Side-chain swaps in a nanobody against a Bacillales immunity protein

The target is an Immunity protein 30 domain-containing protein from Bacillales. The site is a mostly helical surface of aromatic, aliphatic and charged residues.

Target sequence: MINKTWKGRLSLDIKSHLKRLYDNRLLESENEIRDFNESLMEVIAYNDVSVITDLCLVLDDETEQFEVMFDLIHGIESLYKNNIEEGLVCIAKAFPKMINAAKEWVEILHYRILNHPQVRLAYGKVLLGFDPSIMISIKELLIDIKNEDPDMFSESVNEVIKSI

Starting nanobody: DVQLVESGGGLVQAGGSLRLSCAASGFIFRRFALYWGRQAPGKGREWVSGITANGSFTAYAKSVKGRFTISRDNAKNTLYLQMNNLKPEDTALYYCARDADIFDSQIYWGQGTQVTVSS

Predicted structure:
């Protein structure tokens, strides 16, 4: 009983913070930036990999607050540091909506995956069993990344896509 | 060994210009987003500008937008900050930084280059 009530109340609190992040994501005022940063700290402190899908949807190319969007990227990464495959599943689930609003930040998130041998190997594994339409869309992004900078990304992209 | 070495600071009159450089080594330069930060005497460090790894996305603190331009040359492993229309409140020690790697908490900072703007 205590665990059910506690988790239920905590889940509602986290959903409020995720909504607050989304509502303030354009970061157009000092109040929005403050409210965003406060909610980001709370969501990261909650330390549950399952929120990553919702955090990815907060990324937005229209904000000029580059540093705050990188704080969000770092927060997402901190949540899956010890649960790499589960975190990557959450990122892949977000991809169809995330790519429409935040293509630049989606590319940045994927550059960081590709640059790490352990993480990119896990990504290939996750995508192999994933929804085919999402997997194909992610594969297309990875191929675009390779074509834009083949010296940097040919090897890492090829490692991921050869298994899918 | 990540190394970031800033240069190009100096004394300049208000309204003047300076161009800062940051020479980087010890890491694959074009994998990382880079920043300029600054610290005025008696104040905490302030973010000034950032640029993505491929240079396609740049951003600026409100206080410098329209006056400062960040750029990078990935072939030379060098980050730049063009500072125009300098004001006395821009007086600070200017640092370049490499963003943290995935799962890493470490942002790497240089030692800084002093910019002093006199009225």
């Amino acid at each position: 009983m205590i665990n059910k009530t506690w988790k239920g109340r905590l889940s509602l609190d986290i959903k409020s913070h995720l909504k607050r992040l989304y509502d303030n994501r354009l970061l157009e005022s000092e109040n929005e930036i403050r409210d965003f940063n406060e909610s980001l700290m709370e969501v990261i402190a909650y330390n549950d990999v399952s929120v990553i899908t919702d955090l990815c949807l907060v990324l937005d190319d229209e904000t000029e607050q580059f540093e705050v969007m990188f704080d969000l990227i770092h927060g997402i990464e901190s949540l899956y540091k010890n649960n790499i495959e589960e975190g990557l599943v959450c990122i892949a689930k977000a991809f169809p909506k995330m790519i429409n609003a935040a293509k630049e930040w989606v590319e940045i998130l994927h550059y960081r995956i590709l640059n790490h041998p352990q993480v990119r190997l896990a990504y290939g594994k996750v995508l192999l069993g994933f929804d085919p339409s999402i997997m194909i869309s992610i594969k297309e992004l990875l191929i675009d990344i390779k074509n834009e900078d083949p010296d940097m990304f040919s090897e890492s992209v090829n490692e991921v896509i050869k298994s899918i | 060994d990540v190394q970031l070495v800033e240069s190009g600071g100096g004394l300049v009159q208000a309204g003047g210009s300076l161009r800062l450089s940051c020479a980087a080594s010890g890491f694959i330069f074009r994998r990382f987003a880079l920043y300029w930060g600054r610290q005025a005497p008696g104040k905490g460090r302030e973010w000034v500008s950032g640029i993505t790894a491929n240079g396609s996305f740049t951003a600026y603190a409100k206080s410098v937008k329209g006056r400062f331009t960040i750029s990078r040359d990935n072939a030379k492993n060098t980050l730049y900050l063009q500072m125009n229309n300098l004001k006395p409140e821009d007086t600070a020690l200017y640092y370049c930084a490499r963003d943290a790697d995935i799962f890493d908490s470490q942002i790497y900072w240089g030692q800084g280059t002093q910019v002093t703007v006199s009225s």

All structures and binding effects come from computation, not measurement. Numbering is sequential along each chain, without an antibody scheme. Each trial alters the parent sequence, the best nanobody so far.

1. The F57K, I102S variant probably binds far less strongly. In the parent sequence, CDR2 residue F57 rests against target F66, E104 and W105, while CDR3 residue I102 meets target E77, Y80 and H116. The variant cannot be placed reliably, so lost hydrophobic packing is only an inferred cause.

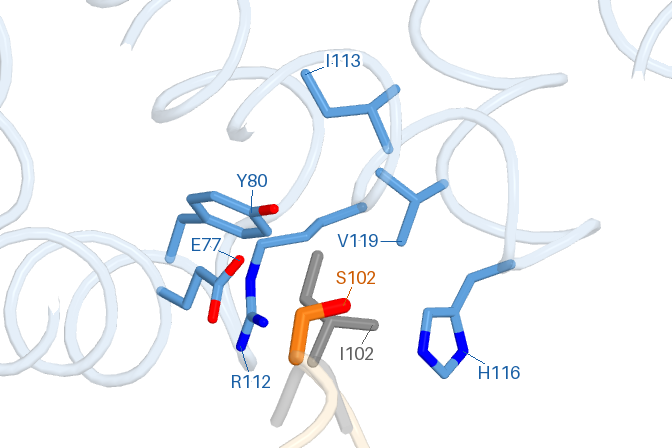
I102S near target E77, Y80 and H116, with the old side chain gray, the new one orange and target residues blue. Each close-up shows one of several predicted models, with close polar atoms joined by dashes; the text follows the consensus of the predictions, so the two can differ.

2. With R30W and T58M, predicted recognition stays about the same. Binder position 30 trades its salt bridge with target D149 for contact with F153, retaining M152, which may be an even exchange. Position 58 hardly engages the target in either form. Neither swap is kept.

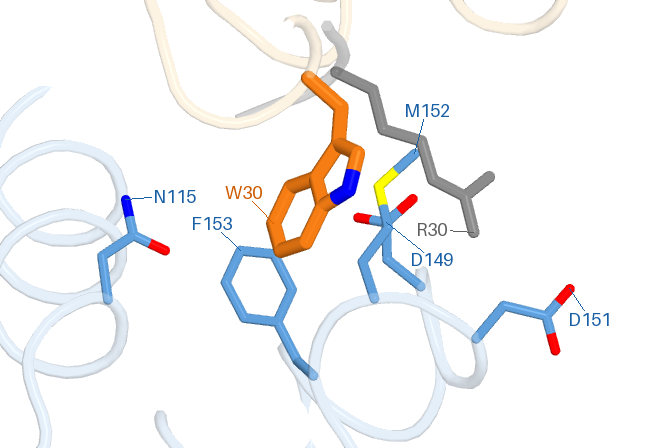
R30W beside target D149, M152 and F153.

3. After R30N and I102M, modelled binding remains comparable. Binder N30 keeps target M152 but loses D149, again suggesting a dispensable salt bridge. M102 still meets target E77 and Y80, exchanging H116 for K81 and V119, so another hydrophobic side chain seems acceptable there. The parent sequence stands.

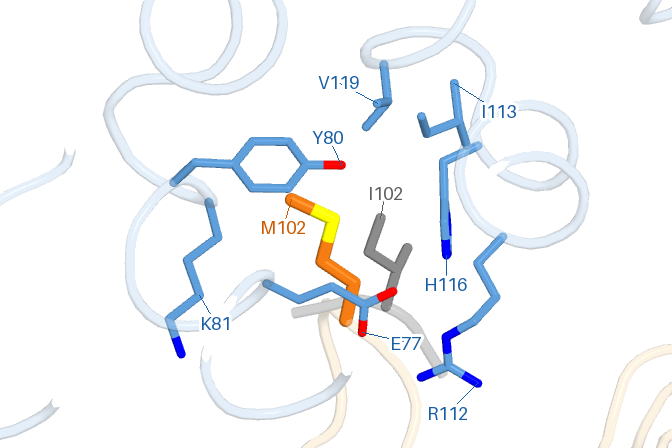
I102M among target E77, Y80, K81 and V119.

4. For S56R with A100G, the prediction is enhanced binding. Where binder S56 only grazes target E104, arginine forms salt bridges with E104, E107 and E148. Position 100 keeps its backbone hydrogen bond to target R112, although binder D101 loses its bond to H116. Charge complementarity plausibly helps, but neither swap is isolated. Both carry forward.

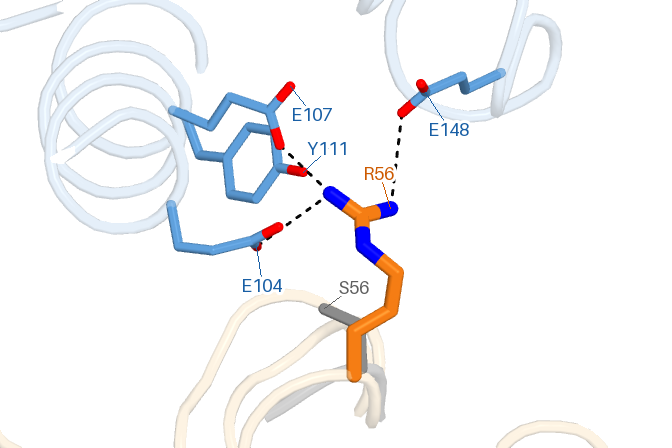
S56R near target E104, E107 and E148.

5. With G50T and F57I, the nanobody is expected to hold the target more firmly. Threonine lies against target F66, which glycine scarcely reaches. Isoleucine keeps F66 and exchanges W105 for E104 and I108. These branched side chains may fit the patch more closely. Binder N54 also gains a hydrogen bond to target D149 as R30 loses its salt bridge. Both swaps are kept.

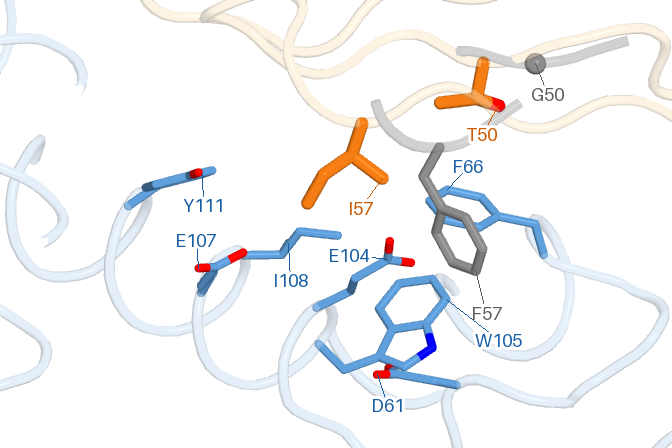
F57I and G50T with target F66, E104, W105 and I108.

6. The R56N, D99S variant probably binds much more weakly. In the updated parent sequence, R56 contacts target E148 and pairs with D149; asparagine offers only a hydrogen bond to E148. Binder D99 touches target F70, hydrogen-bonds to H74 and pairs with R112, whereas serine merely brushes R112. Either lost charge pair could matter.

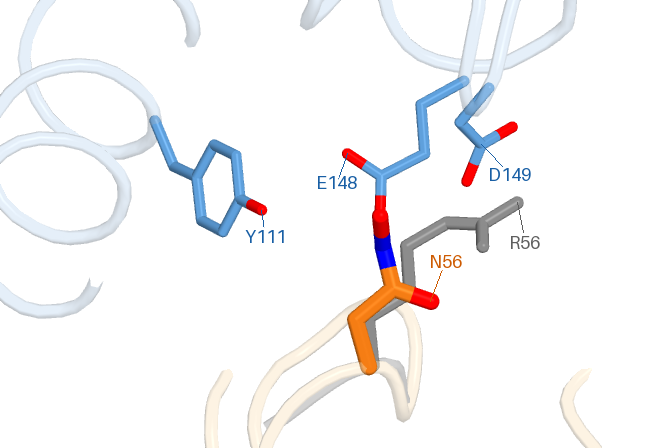
R56N beside target Y111, E148 and D149.

7. Should R56W and I102D be made, recognition is predicted to deteriorate sharply. No dependable complex emerges. By inference, tryptophan forfeits the salt bridge to target D149, and aspartate brings negative charge to where isoleucine meets target E77, I113 and V119.

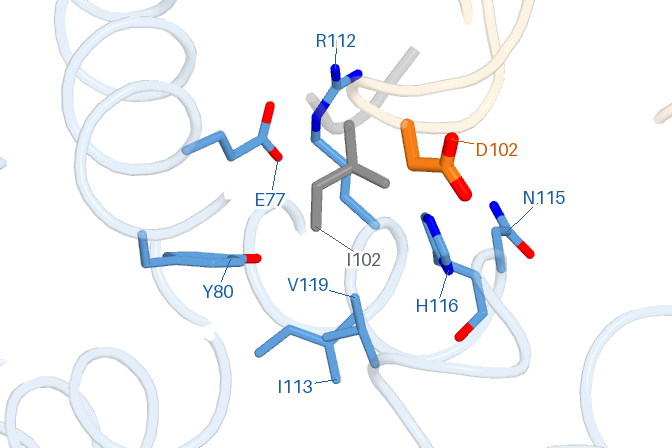
I102D among target E77, R112, I113 and V119.

8. After R56S and D99H, computed binding falls steeply. Binder S56 makes no lasting contact. H99 retains target F70 and H74 and adds a hydrogen bond to E67, but lacks the R112 salt bridge. The added contacts apparently cannot replace the lost charge pairs.

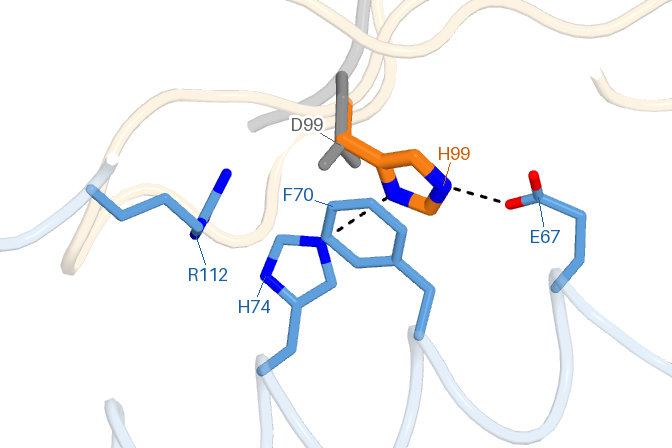
D99H with target E67, F70, H74 and R112.

9. For R56N with I102E, the prediction is greatly reduced binding. Asparagine again gives up the salt bridge to target D149. Binder E102 hydrogen-bonds to target Y80 but sits near E77, where like charges probably repel. Neighbouring binder F103 also loses its contacts with E77 and Y80.

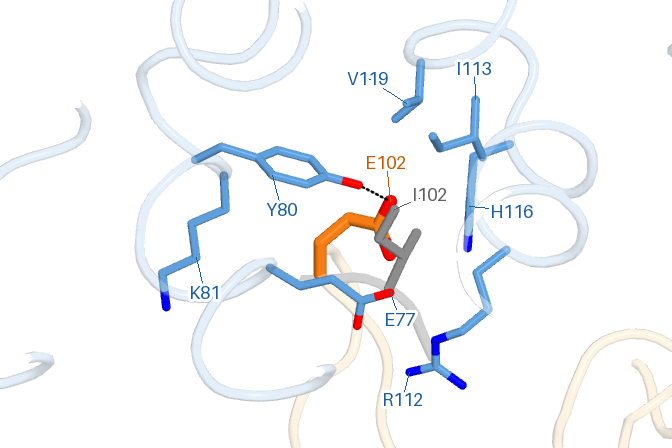
I102E near target E77 and Y80.

10. With N54L and I102K, the nanobody is expected to hold the target far less firmly. The variant has no reliable bound structure. Leucine cannot make the side-chain hydrogen bonds available to N54, which bonds to target Y111 and D149. Lysine may suit the partly hydrophobic surroundings of position 102 poorly, despite target E77 nearby.

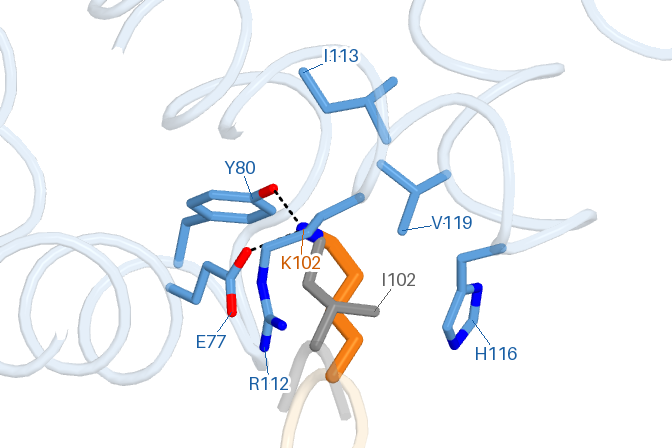
I102K among target E77, R112, I113 and V119.

11. The I57V, D101Y variant binds far worse in the model. Valine shortens a side chain that reaches target F66, E104 and I108, while tyrosine adds bulk where aspartate only skims E77 and R112. Without a trustworthy placement, the cause remains unresolved.

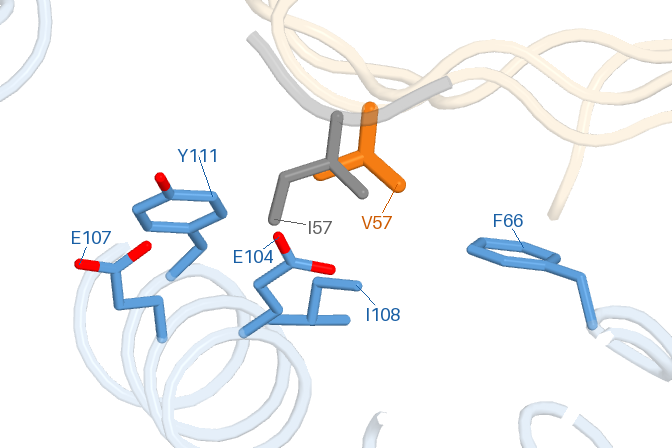
I57V beside target F66, E104 and I108.

12. The I57R, D99F variant probably binds much less strongly. Binder R57 gains salt bridges with target D61 and E104 but leaves I108. F99 keeps only target F70, losing H74 and R112. As in trials 6 and 8, removing this aspartate is a plausible contributor.

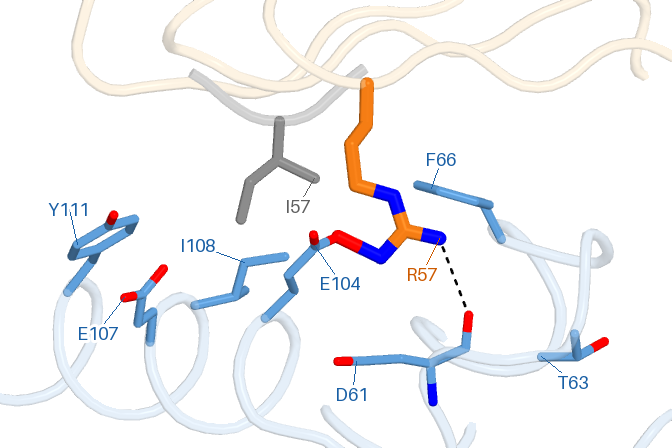
I57R near target D61, F66 and E104.

13. With R56Y and F103H, predicted recognition deteriorates markedly. Tyrosine touches target E148 but loses the D149 salt bridge. Binder F103 spans target E77, Y80, K81, I84 and V119, whereas the more polar histidine meets only H116, suggesting poorer hydrophobic coverage.

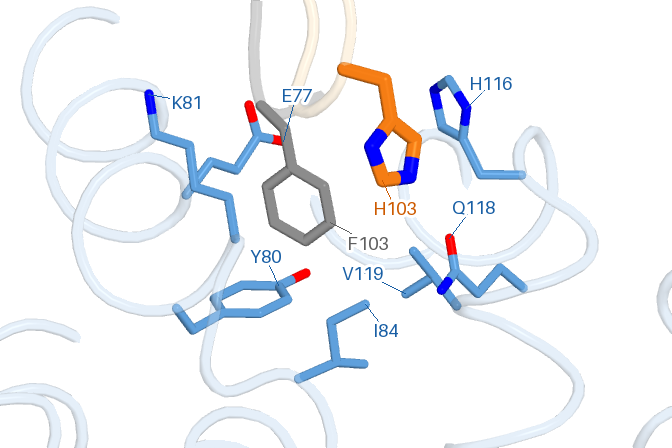
F103H with target Y80, I84, H116 and V119.

14. After A59I and D101W, modelled binding weakens greatly. Binder position 59 still contacts target F66, but I57 no longer does. W101 moves from the fringe of target E77 and R112 onto N115. Crowding is possible, though these modest changes do not explain so large a drop.

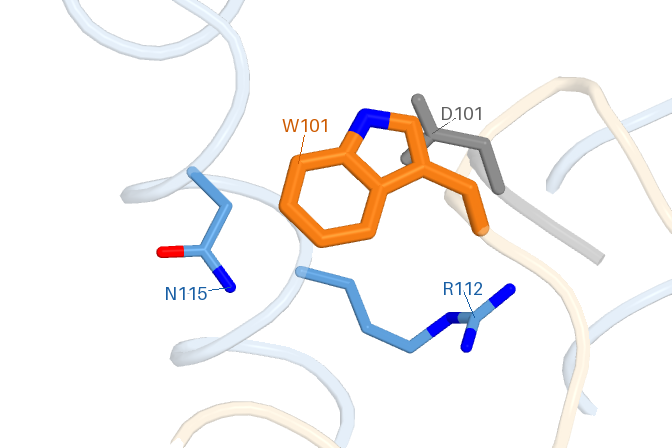
D101W beside target R112 and N115.

15. For R56K with G100A, the prediction is enhanced binding. Lysine keeps a positive side chain against target E148, though without the D149 salt bridge. The restored alanine touches target H74 and preserves the backbone bond to R112, while binder D101 regains its hydrogen bond to H116. CDR3 may sit better, but the swaps' effects cannot be separated. Both are kept.

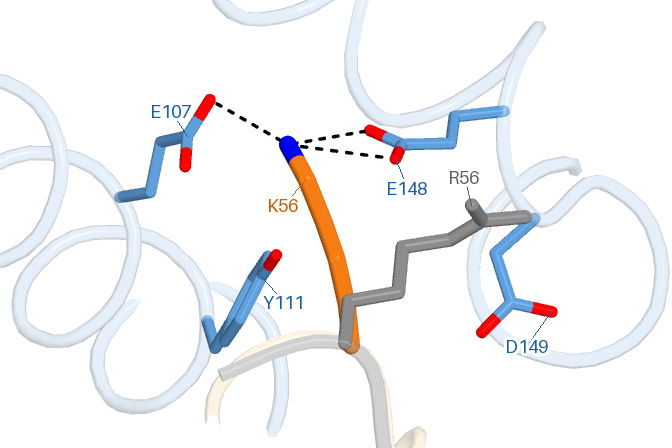
R56K near target E107, E148 and D149.

The trial 15 variant ranks highest, with predicted binding far better than the start, from which it differs by G50T, S56K and F57I.

Final sequence: DVQLVESGGGLVQAGGSLRLSCAASGFIFRRFALYWGRQAPGKGREWVSTITANGKITAYAKSVKGRFTISRDNAKNTLYLQMNNLKPEDTALYYCARDADIFDSQIYWGQGTQVTVSS

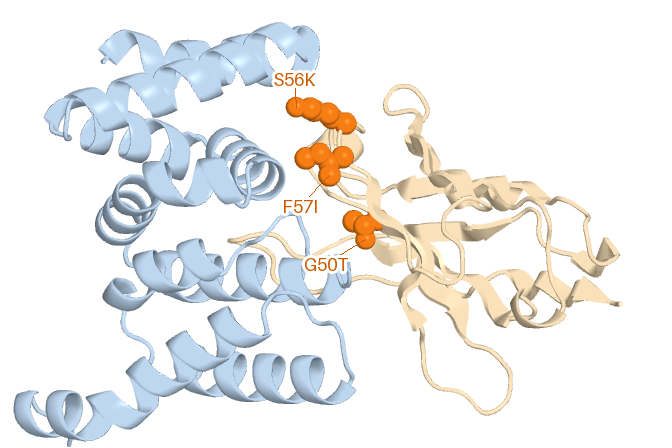
The final complex, with the target pale blue, the binder pale orange and side chains differing from the start as orange spheres.

The predictions favor an interface carried by CDR2 and CDR3, although paired swaps leave each positional preference an inference. In CDR2, compact T50, I57 and A59 cover target F66 alongside framework W47, and polar N54 hydrogen-bonds to target Y111. Lysine or arginine at 56 suits the acidic surface around target E148.

In CDR3, they favor aspartate at 99 for target H74 and R112, a small residue at 100, isoleucine or methionine at 102, and phenylalanine at 103 near target V119. Binder positions 30 and 58 appear tolerant. The predictions argue against replacing D99, placing large aromatics at 101, or putting serine or a charge of either sign at 102.